Designing a minibinder against Streptococcus Cas1

The site on the CRISPR-associated endonuclease Cas1 from Streptococcus posed a problem of mixed chemistry. Its helices exposed aromatic and aliphatic side chains among both basic and acidic ones, so a binder had to cover greasy surface while accommodating the charges around it.

Target sequence: MFNDILNQSGFSFVKRTKRPPRDPLNALISFCNTILYSRVLRLIWQARLDPEIGVLHASNNRPYSLHLDFADYMKPVIVDRVILSLINKHQINATEHFEEREDGSFYLNLEGKYIVLRSFEDKLQTRLVMGGSTYTYAQLIQHDIRQFKRILQQDGDLKRLKPYKYY

Starting binder sequence: DDDEEWFWWFLRELFERVERQVRRQGFHDDRLERLVRRFRRSDSPEDMVDVLEGFILHLAMNDFYDFDFLDR

In silico complex, binder last:
């Protein structure tokens, strides 16, 4: 549980706050999410996917649905694990790596930002064993995007293909 | 093709949305202006993605993050 680890580390989480973040953990989450999104953008371009395709989510209340869907999928896999790793390894400290502004907002200081950027890249290169094979997190994300692209290419004309898939 | 045309449009819309939010919050420096000019002069989607990644990183390093498109 986030809170159990956080209580031992000097971090706490009551509520998600942004624009501005109101505690060190919220600043850390906001920074990590922003870095994640720029990486997802590159991955979608590399796969040549239209970022407005809403195939994974049919909701009309999310413009740019595809890239947001991938980012939302990746947050627990990457961002949460980066944050927990930094805290568990005592690499980031709520007092040493954050600045409180006059209005009560919190931000990472420069040292904290570089620690997080390094940890984010290291996490993407972390290896996992799946189905007897070893993959990095980056490779798994790319694989998921390529699988989605193959499904889209196979069903690119849904009018033509729908009867075969259901019958 | 249609997919490439939508990607050009998407990159421009995303960039303009981020730029508008940052300027409304009062951020301005010389590097921001150079990145904006480079984006507007880009002639390939690959270069536009490179500039946009650098733009988002520059903004994050200057405490401008939590863009509203990330939280929907």
């Amino acid at each position: 549980m986030f809170n159990d680890i956080l209580n031992q580390s000097g971090f706490s989480f009551v509520k998600r706050t942004k624009r501005p973040p109101r505690d060190p953990l919220n600043a850390l989450i906001s920074f990590c999410n922003t870095i994640l999104y720029s990486r997802v953008l590159r991955l979608i371009w590399q796969a040549r996917l239209d970022p407005e395709i809403g195939v994974l989510h049919a909701s009309n209340n999310r413009p740019y649905s595809l890239h947001l869907d991938f980012a939302d999928y990746m947050k627990p896999v990457i961002v949460d694990r980066v944050i927990l790793s930094l805290i568990n390894k005592h690499q980031i400290n709520a007092t040493e790596h954050f600045e409180e502004r006059e209005d009560g907002s919190f931000y990472l200081n420069l040292e904290g930002k570089y620690i997080v950027l390094r940890s984010f890249e290291d996490k993407l290169q972390t290896r996992l064993v799946m189905g007897g094979s070893t993959y990095t997190y980056a490779q798994l994300i790319q694989h998921d995007i390529r699988q989605f692209k193959r499904i889209l290419q196979q069903d690119g004309d849904l009018k033509r293909l729908k009867p075969y898939k259901y019958y | 093709d249609d997919d490439e045309e939508w990607f050009w449009w998407f990159l421009r819309e995303l960039f303009e949305r981020v730029e508008r939010q940052v300027r409304r919050q009062g951020f301005h420096d010389d590097r921001l202006e150079r990145l904006v000019r480079r984006f507007r002069r880009s002639d390939s989607p690959e270069d536009m993605v490179d500039v946009l990644e650098g733009f988002i990183l520059h903004l994050a390093m200057n405490d401008f993050y939590d863009f509203d498109f990330l939280d929907r």

The 72-residue binder engaged the target through helices 1 and 3 and its C-terminal loop. All structures were computer models, and binding effects were predicted from their interfaces rather than measured. Each mutant was made from and compared with the parent sequence, the leading binder at that point.

1. E4D was predicted to be tolerated, without benefit. In binder helix 1, Glu4 had no stable partner, whereas aspartate formed a salt bridge with the target's Arg48. Such a peripheral pair probably gained little over hydration, and the parent sequence stayed.

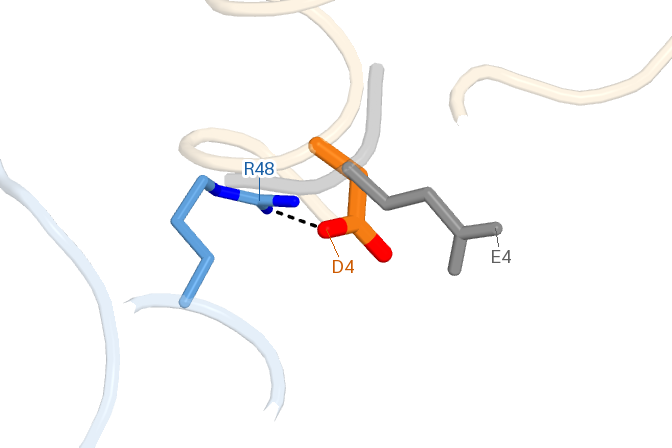
E4D near the target's Arg48, with the old side chain gray, the new one orange and target residues blue. Dashes in these pictures mark polar contacts in a single prediction; some don't hold up in repeat predictions, and the text doesn't count them.

2. F7L left the modelled interface about as good as before and was not kept. The helix 1 phenylalanine had lain against the target's Trp45 and Pro51. Leucine held Trp45 and exchanged Pro51 for Arg48, apparently an even trade.

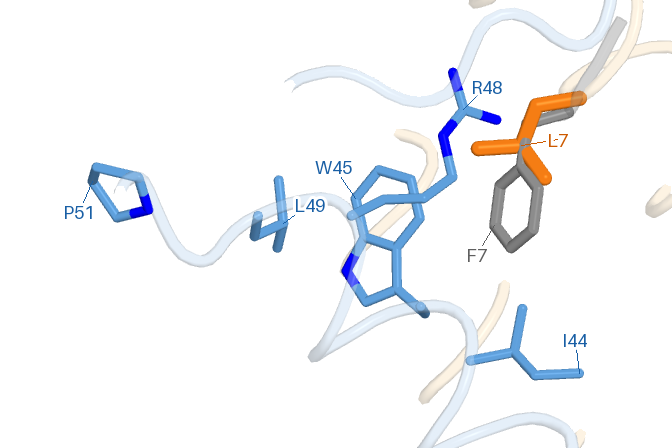
F7L with the target's Trp45, Arg48 and Pro51.

3. A60N was not expected to alter affinity. In helix 3, alanine touched the target's Phe31; asparagine retained that contact, hydrogen-bonded to the Phe31 backbone and reached Thr34. Desolvating the amide may have cancelled the gain, and alanine remained.

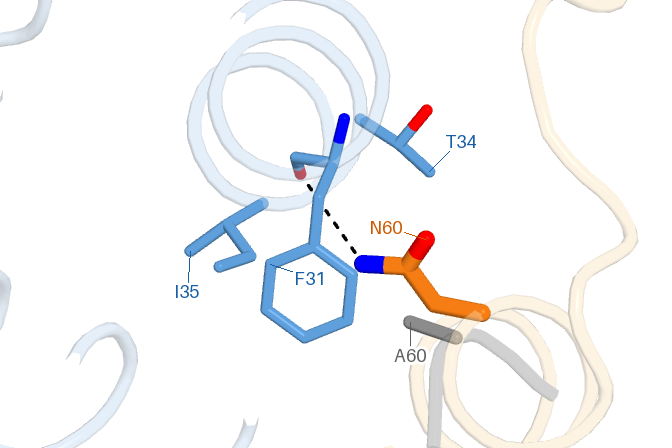
A60N beside the target's Phe31 and Thr34.

4. F10I, E16D and E53Q together were predicted to be tolerated but no better, and were dropped. In helix 1, Ile10 traded phenylalanine's contacts with the target's Leu41, Pro51 and Tyr64 for Pro63, while position 16 stayed unengaged. In helix 3, Gln53 replaced a salt bridge to the target's Arg42 with hydrogen bonds to Arg42 and the Ser38 backbone, which plausibly compensated.

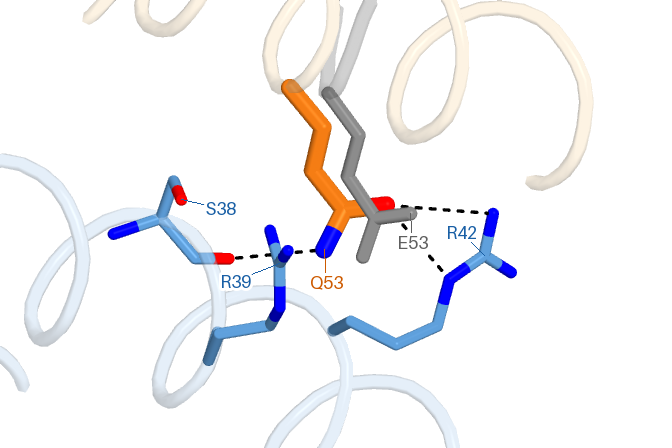
E53Q with the target's Ser38 and Arg42.

5. With F10I, E46W and Y65W, the modelled interface deteriorated. Trp46 in helix 3 still met the target's Trp45 but forfeited glutamate's salt bridge to Arg42. In the binder loop, Trp65 kept the target's Thr34 and Tyr107 but lost Ser30 and Phe31. Since F10I, now touching the target's Pro63, Tyr64 and His67, had also appeared in a neutral mutant, the tryptophans were the likelier culprits.

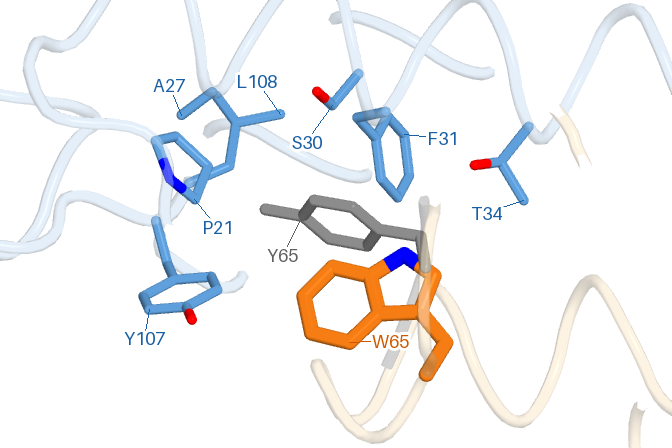
Y65W among the target's Ser30, Phe31, Thr34 and Tyr107.

6. The combination W6F, L11V, V49K and L52D underperformed in silico. The binder shifted, and its residue 6 moved from the target's Asp50 to Leu41, Tyr64 and His67. Binder positions 11 and 52 let go of the target's Leu41, and position 49 of Arg42 and Trp45. Putting charges where helix 3 had offered hydrocarbon probably suited this greasy patch poorly.

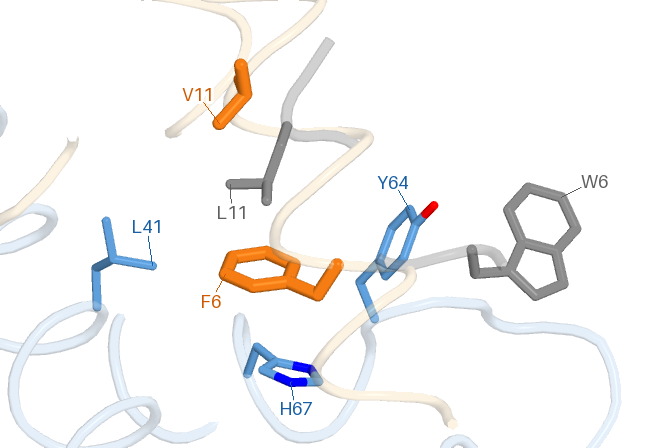
W6F and L11V near the target's Leu41, Tyr64 and His67, with the old binder laid onto the new pose.

7. D71R was expected to enhance affinity and entered the parent sequence. The loop aspartate had paired with the target's Lys18 and Arg19. In a shifted pose, arginine instead lay along the target's Leu68 and formed salt bridges with Asp69 and Asp72, despite nearby Lys75. Its long aliphatic stem and charged tip seemed to suit this greasy, acidic spot.

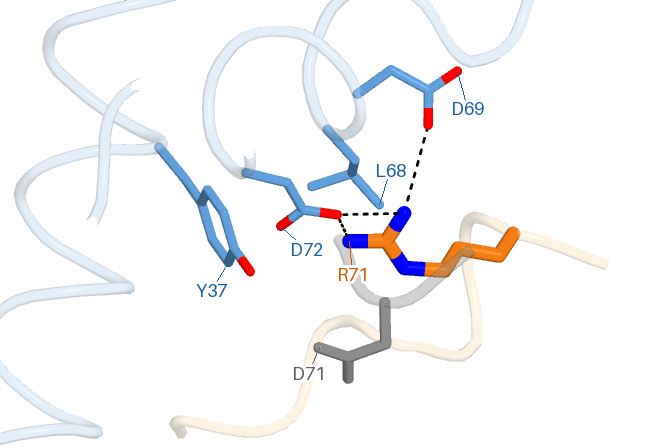
D71R with the target's Leu68, Asp69 and Asp72, the old binder being laid onto the new pose.

8. L11Y, L14I and F67L were jointly predicted to stabilize the complex, and all were carried forward. In helix 1, Leu11 had only grazed the target's Leu41, whereas tyrosine covered Leu41 and Trp45 and hydrogen-bonded to their backbones. Binder residue 14 moved from the target's Leu41 to His67, and loop residue 67 kept Tyr37 but released Thr34. The tyrosine was an attractive explanation, though never tested alone.

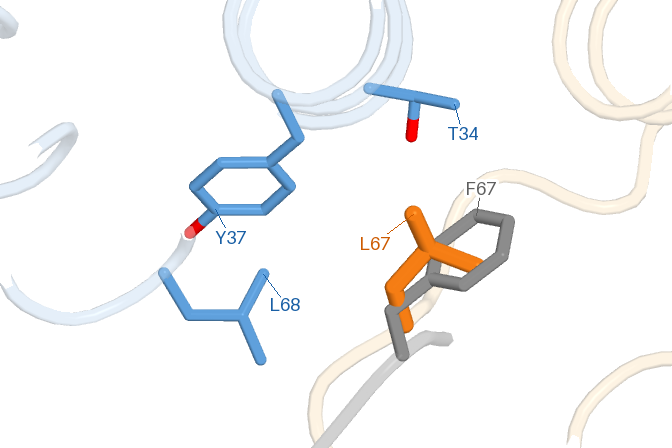
F67L beside the target's Thr34 and Tyr37.

9. E13D, L52F, F64Q and D66L were predicted to be severely damaging as a set. No reliable binding mode emerged, so new contacts could not be assigned. Previously, binder Glu13 and Phe64 had only brushed the target, Leu52 had rested on its Leu41, and Asp66 had paired with its Arg19, a salt bridge that leucine could not make.

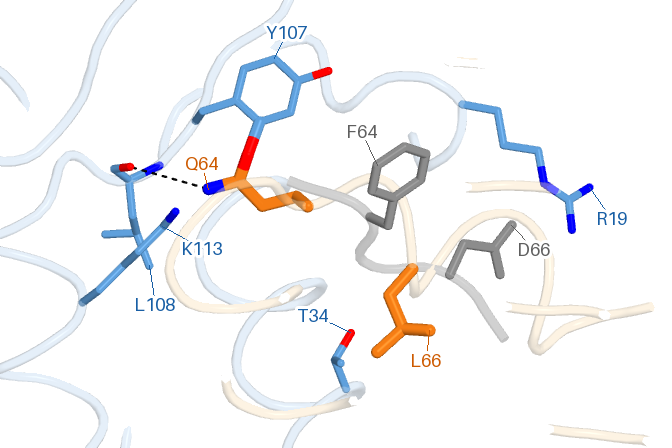
F64Q and D66L, with the target's Arg19 and Thr34.

10. The mutant bearing F7I, L52F and D63E underperformed badly in silico, although the contacts offered little explanation. Binder Ile7 lost the target's Ile44, but Phe52 still met Leu41, and Glu63 preserved the loop's salt bridges to Arg101 and Lys113. L52F was shared with the previous mutant, raising an unproven suspicion of crowding.

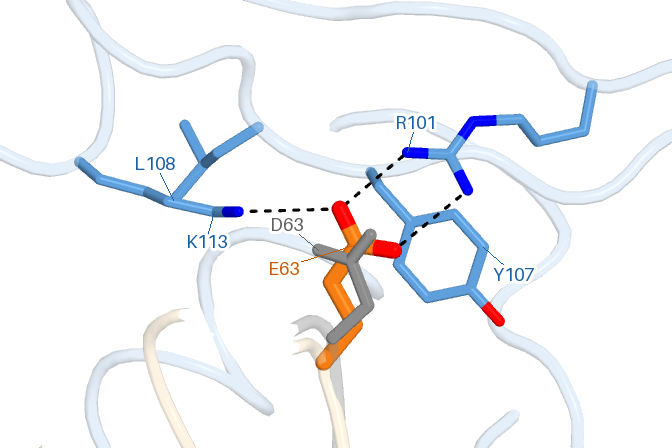
D63E with the target's Arg101, Tyr107 and Lys113.

11. I14L, L67F, R71L and R72W were together expected to reduce affinity. The first two reversions returned binder residues 14 and 67 to the target's Leu41 and Thr34. Trp72 removed a charge close to the target's Arg19 and reached Tyr64 and Leu68. Leu71, however, surrendered the salt bridges to the target's Asp69 and Asp72, perhaps the larger effect.

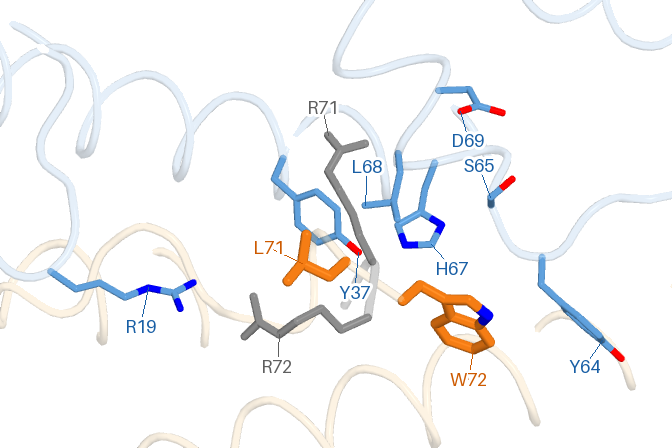
R71L and R72W near the target's Tyr64, Leu68 and Asp69.

12. With D3L, W6A, V49L and D63N, the modelled interface improved, giving a new parent sequence. Binder Leu3 reached the target's Arg48 and Asp50, where aspartate had lacked a steady contact. Trp6 had merely skimmed the target's Leu66; alanine settled against Pro51 and Glu52, and binder Phe7 and Phe10 also gained Pro51. Leu49 kept valine's partners, while Asn63 exchanged salt bridges for a hydrogen bond to the target's Lys113. Closer seating of helix 1 may have outweighed that loss.

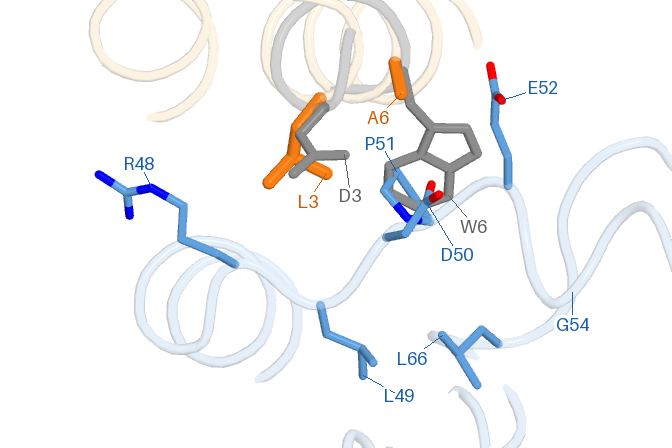
W6A and D3L along the target's Arg48, Asp50, Pro51 and Glu52.

13. L3E, I14V, E46F and L57D were predicted to destabilize the complex. Binder Glu3 made only glancing contacts, Val14 left the target's Leu41 for Tyr37, and Phe46 lost the Arg42 salt bridge. In helix 3, Asp57 abandoned the target's Leu117 for Ser38 and Arg39. These new polar bonds apparently did not repay the losses.

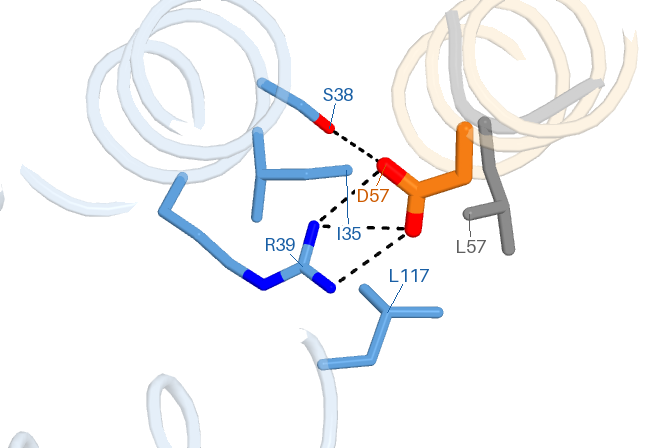
L57D with the target's Ser38, Arg39 and Leu117.

14. On introducing F10S, A60Y and D68W, the modelled interface deteriorated sharply. Binder Ser10 hydrogen-bonded to the target's Asp50 and kept Pro51, but lost Leu41, Tyr64 and His67. Tyr60 moved from the target's Phe31 to Thr34, Ile35 and Ser38, and Trp68 gave up a Lys18 salt bridge for Tyr64. The pose shifted, perhaps because bulk was removed from one helix and added to the other.

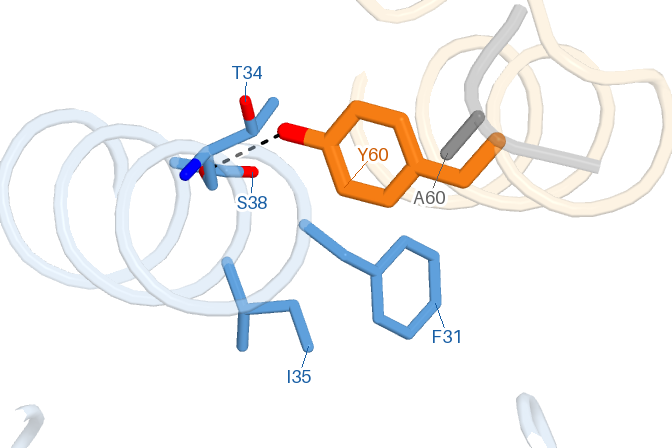
A60Y with the target's Phe31, Thr34, Ile35 and Ser38.

15. E4F, F10L, L52K and D68A were expected to reduce affinity greatly, and no dependable pose was found. Binder Glu4 had been marginal, but Phe10 and Leu52 had both covered the target's Leu41, and Asp68 had paired with its Lys18. A charge facing Leu41 was one plausible cause among several.

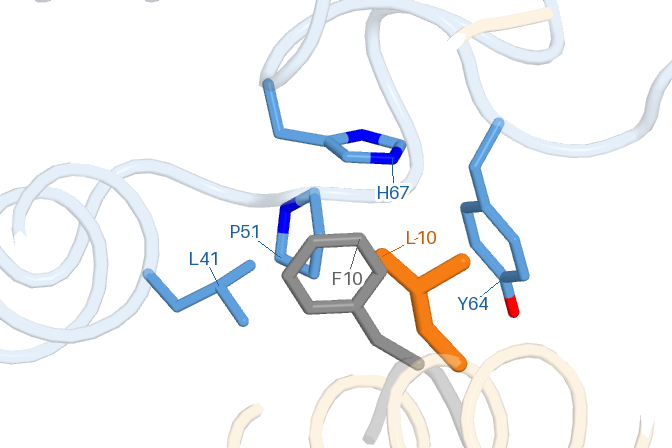
F10L near the target's Leu41, Pro51, Tyr64 and His67, with the mutant laid onto the earlier design's pose.

16. L3I, A6M, I14P and R71Q were predicted to destabilize the complex severely. Binder Ile3 lost the target's Arg48, while Met6 added Asp50 to alanine's contacts. Pro14 left the target's Leu41 and probably distorted helix 1, as proline lacks a backbone amide hydrogen. Gln71 lost the target's Leu68 and Asp72, undoing arginine's interactions.

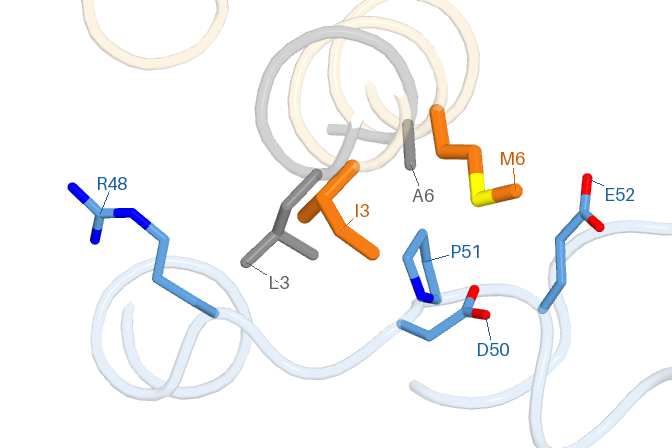
A6M and L3I beside the target's Arg48, Asp50, Pro51 and Glu52.

17. F7G, F10V and D66G were collectively predicted to be damaging. Binder Gly7 lost the target's Ile44, Trp45 and Arg48, and Val10 slid from Leu41 and His67 toward Glu52 and Pro63. Gly66 traded the target's Arg19 for a backbone hydrogen bond to Thr34. Removing both rings probably left the hydrophobic surface poorly covered.

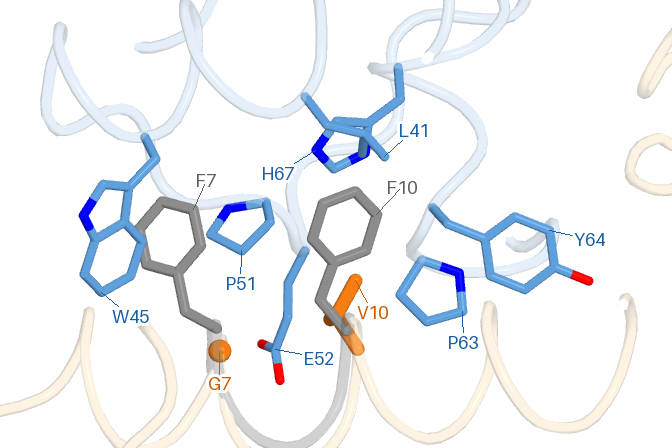
F10V and F7G with the target's Leu41, Trp45, Pro51 and Tyr64.

18. A6L, F10Y, L49I and E53D, though largely conservative, underperformed in silico. Binder Leu6 kept alanine's partners, and Asp53 still paired with the target's Arg42. Tyr10 hydrogen-bonded to the target's Leu66 and His67 but left Leu41 and Tyr64, while Ile49 lost Trp45. Polar bonds may have been a poor substitute for that packing.

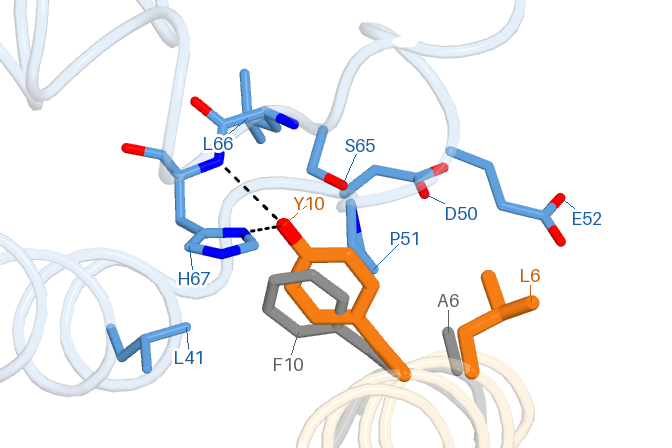
F10Y and A6L with the target's Leu41, Pro51, Leu66 and His67.

The best design overall was mutant 12, which also carried the replacements from mutants 7 and 8. It far outperformed the start in silico, with a confidently predicted interface.

Final binder sequence: DDLEEAFWWFYREIFERVERQVRRQGFHDDRLERLVRRFRRSDSPEDMLDVLEGFILHLAMNNFYDLDFLRR

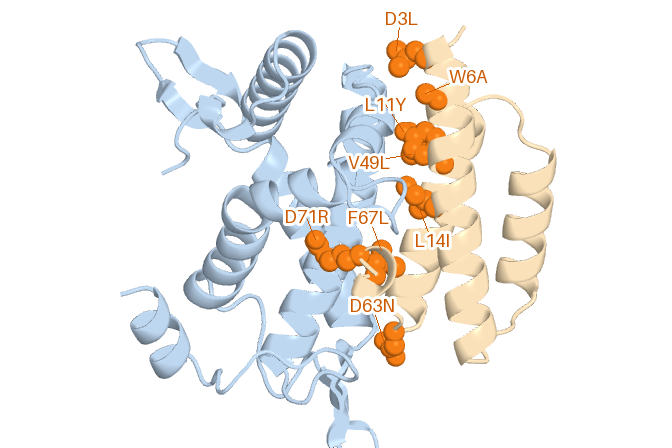
The final complex, with the target pale blue, the binder pale orange and side chains that differ from the start as orange spheres.

The predictions favored hydrophobic cover of the target's Leu41, Trp45 and Pro51, supplied by binder Phe7, Phe10, Tyr11, Ile14, Leu49 and Leu52, with Leu3 and a small Ala6 alongside. They retained binder acids at 46, 50 and 53 facing the target's Arg42, although Gln53 was tolerated in one combination. In the loop, they favored Tyr65 near the target's Phe31 and Tyr107, aspartates at 66 and 68 for Arg19 and Lys18, and arginine at 71 for Leu68 and Asp72, the only gain traced to a single replacement. Judged from combined replacements, the models argued against charge or aromatic bulk at binder position 52, aromatics at 46, uncharged residues at 71, and glycine, serine or proline on the contact face of helix 1.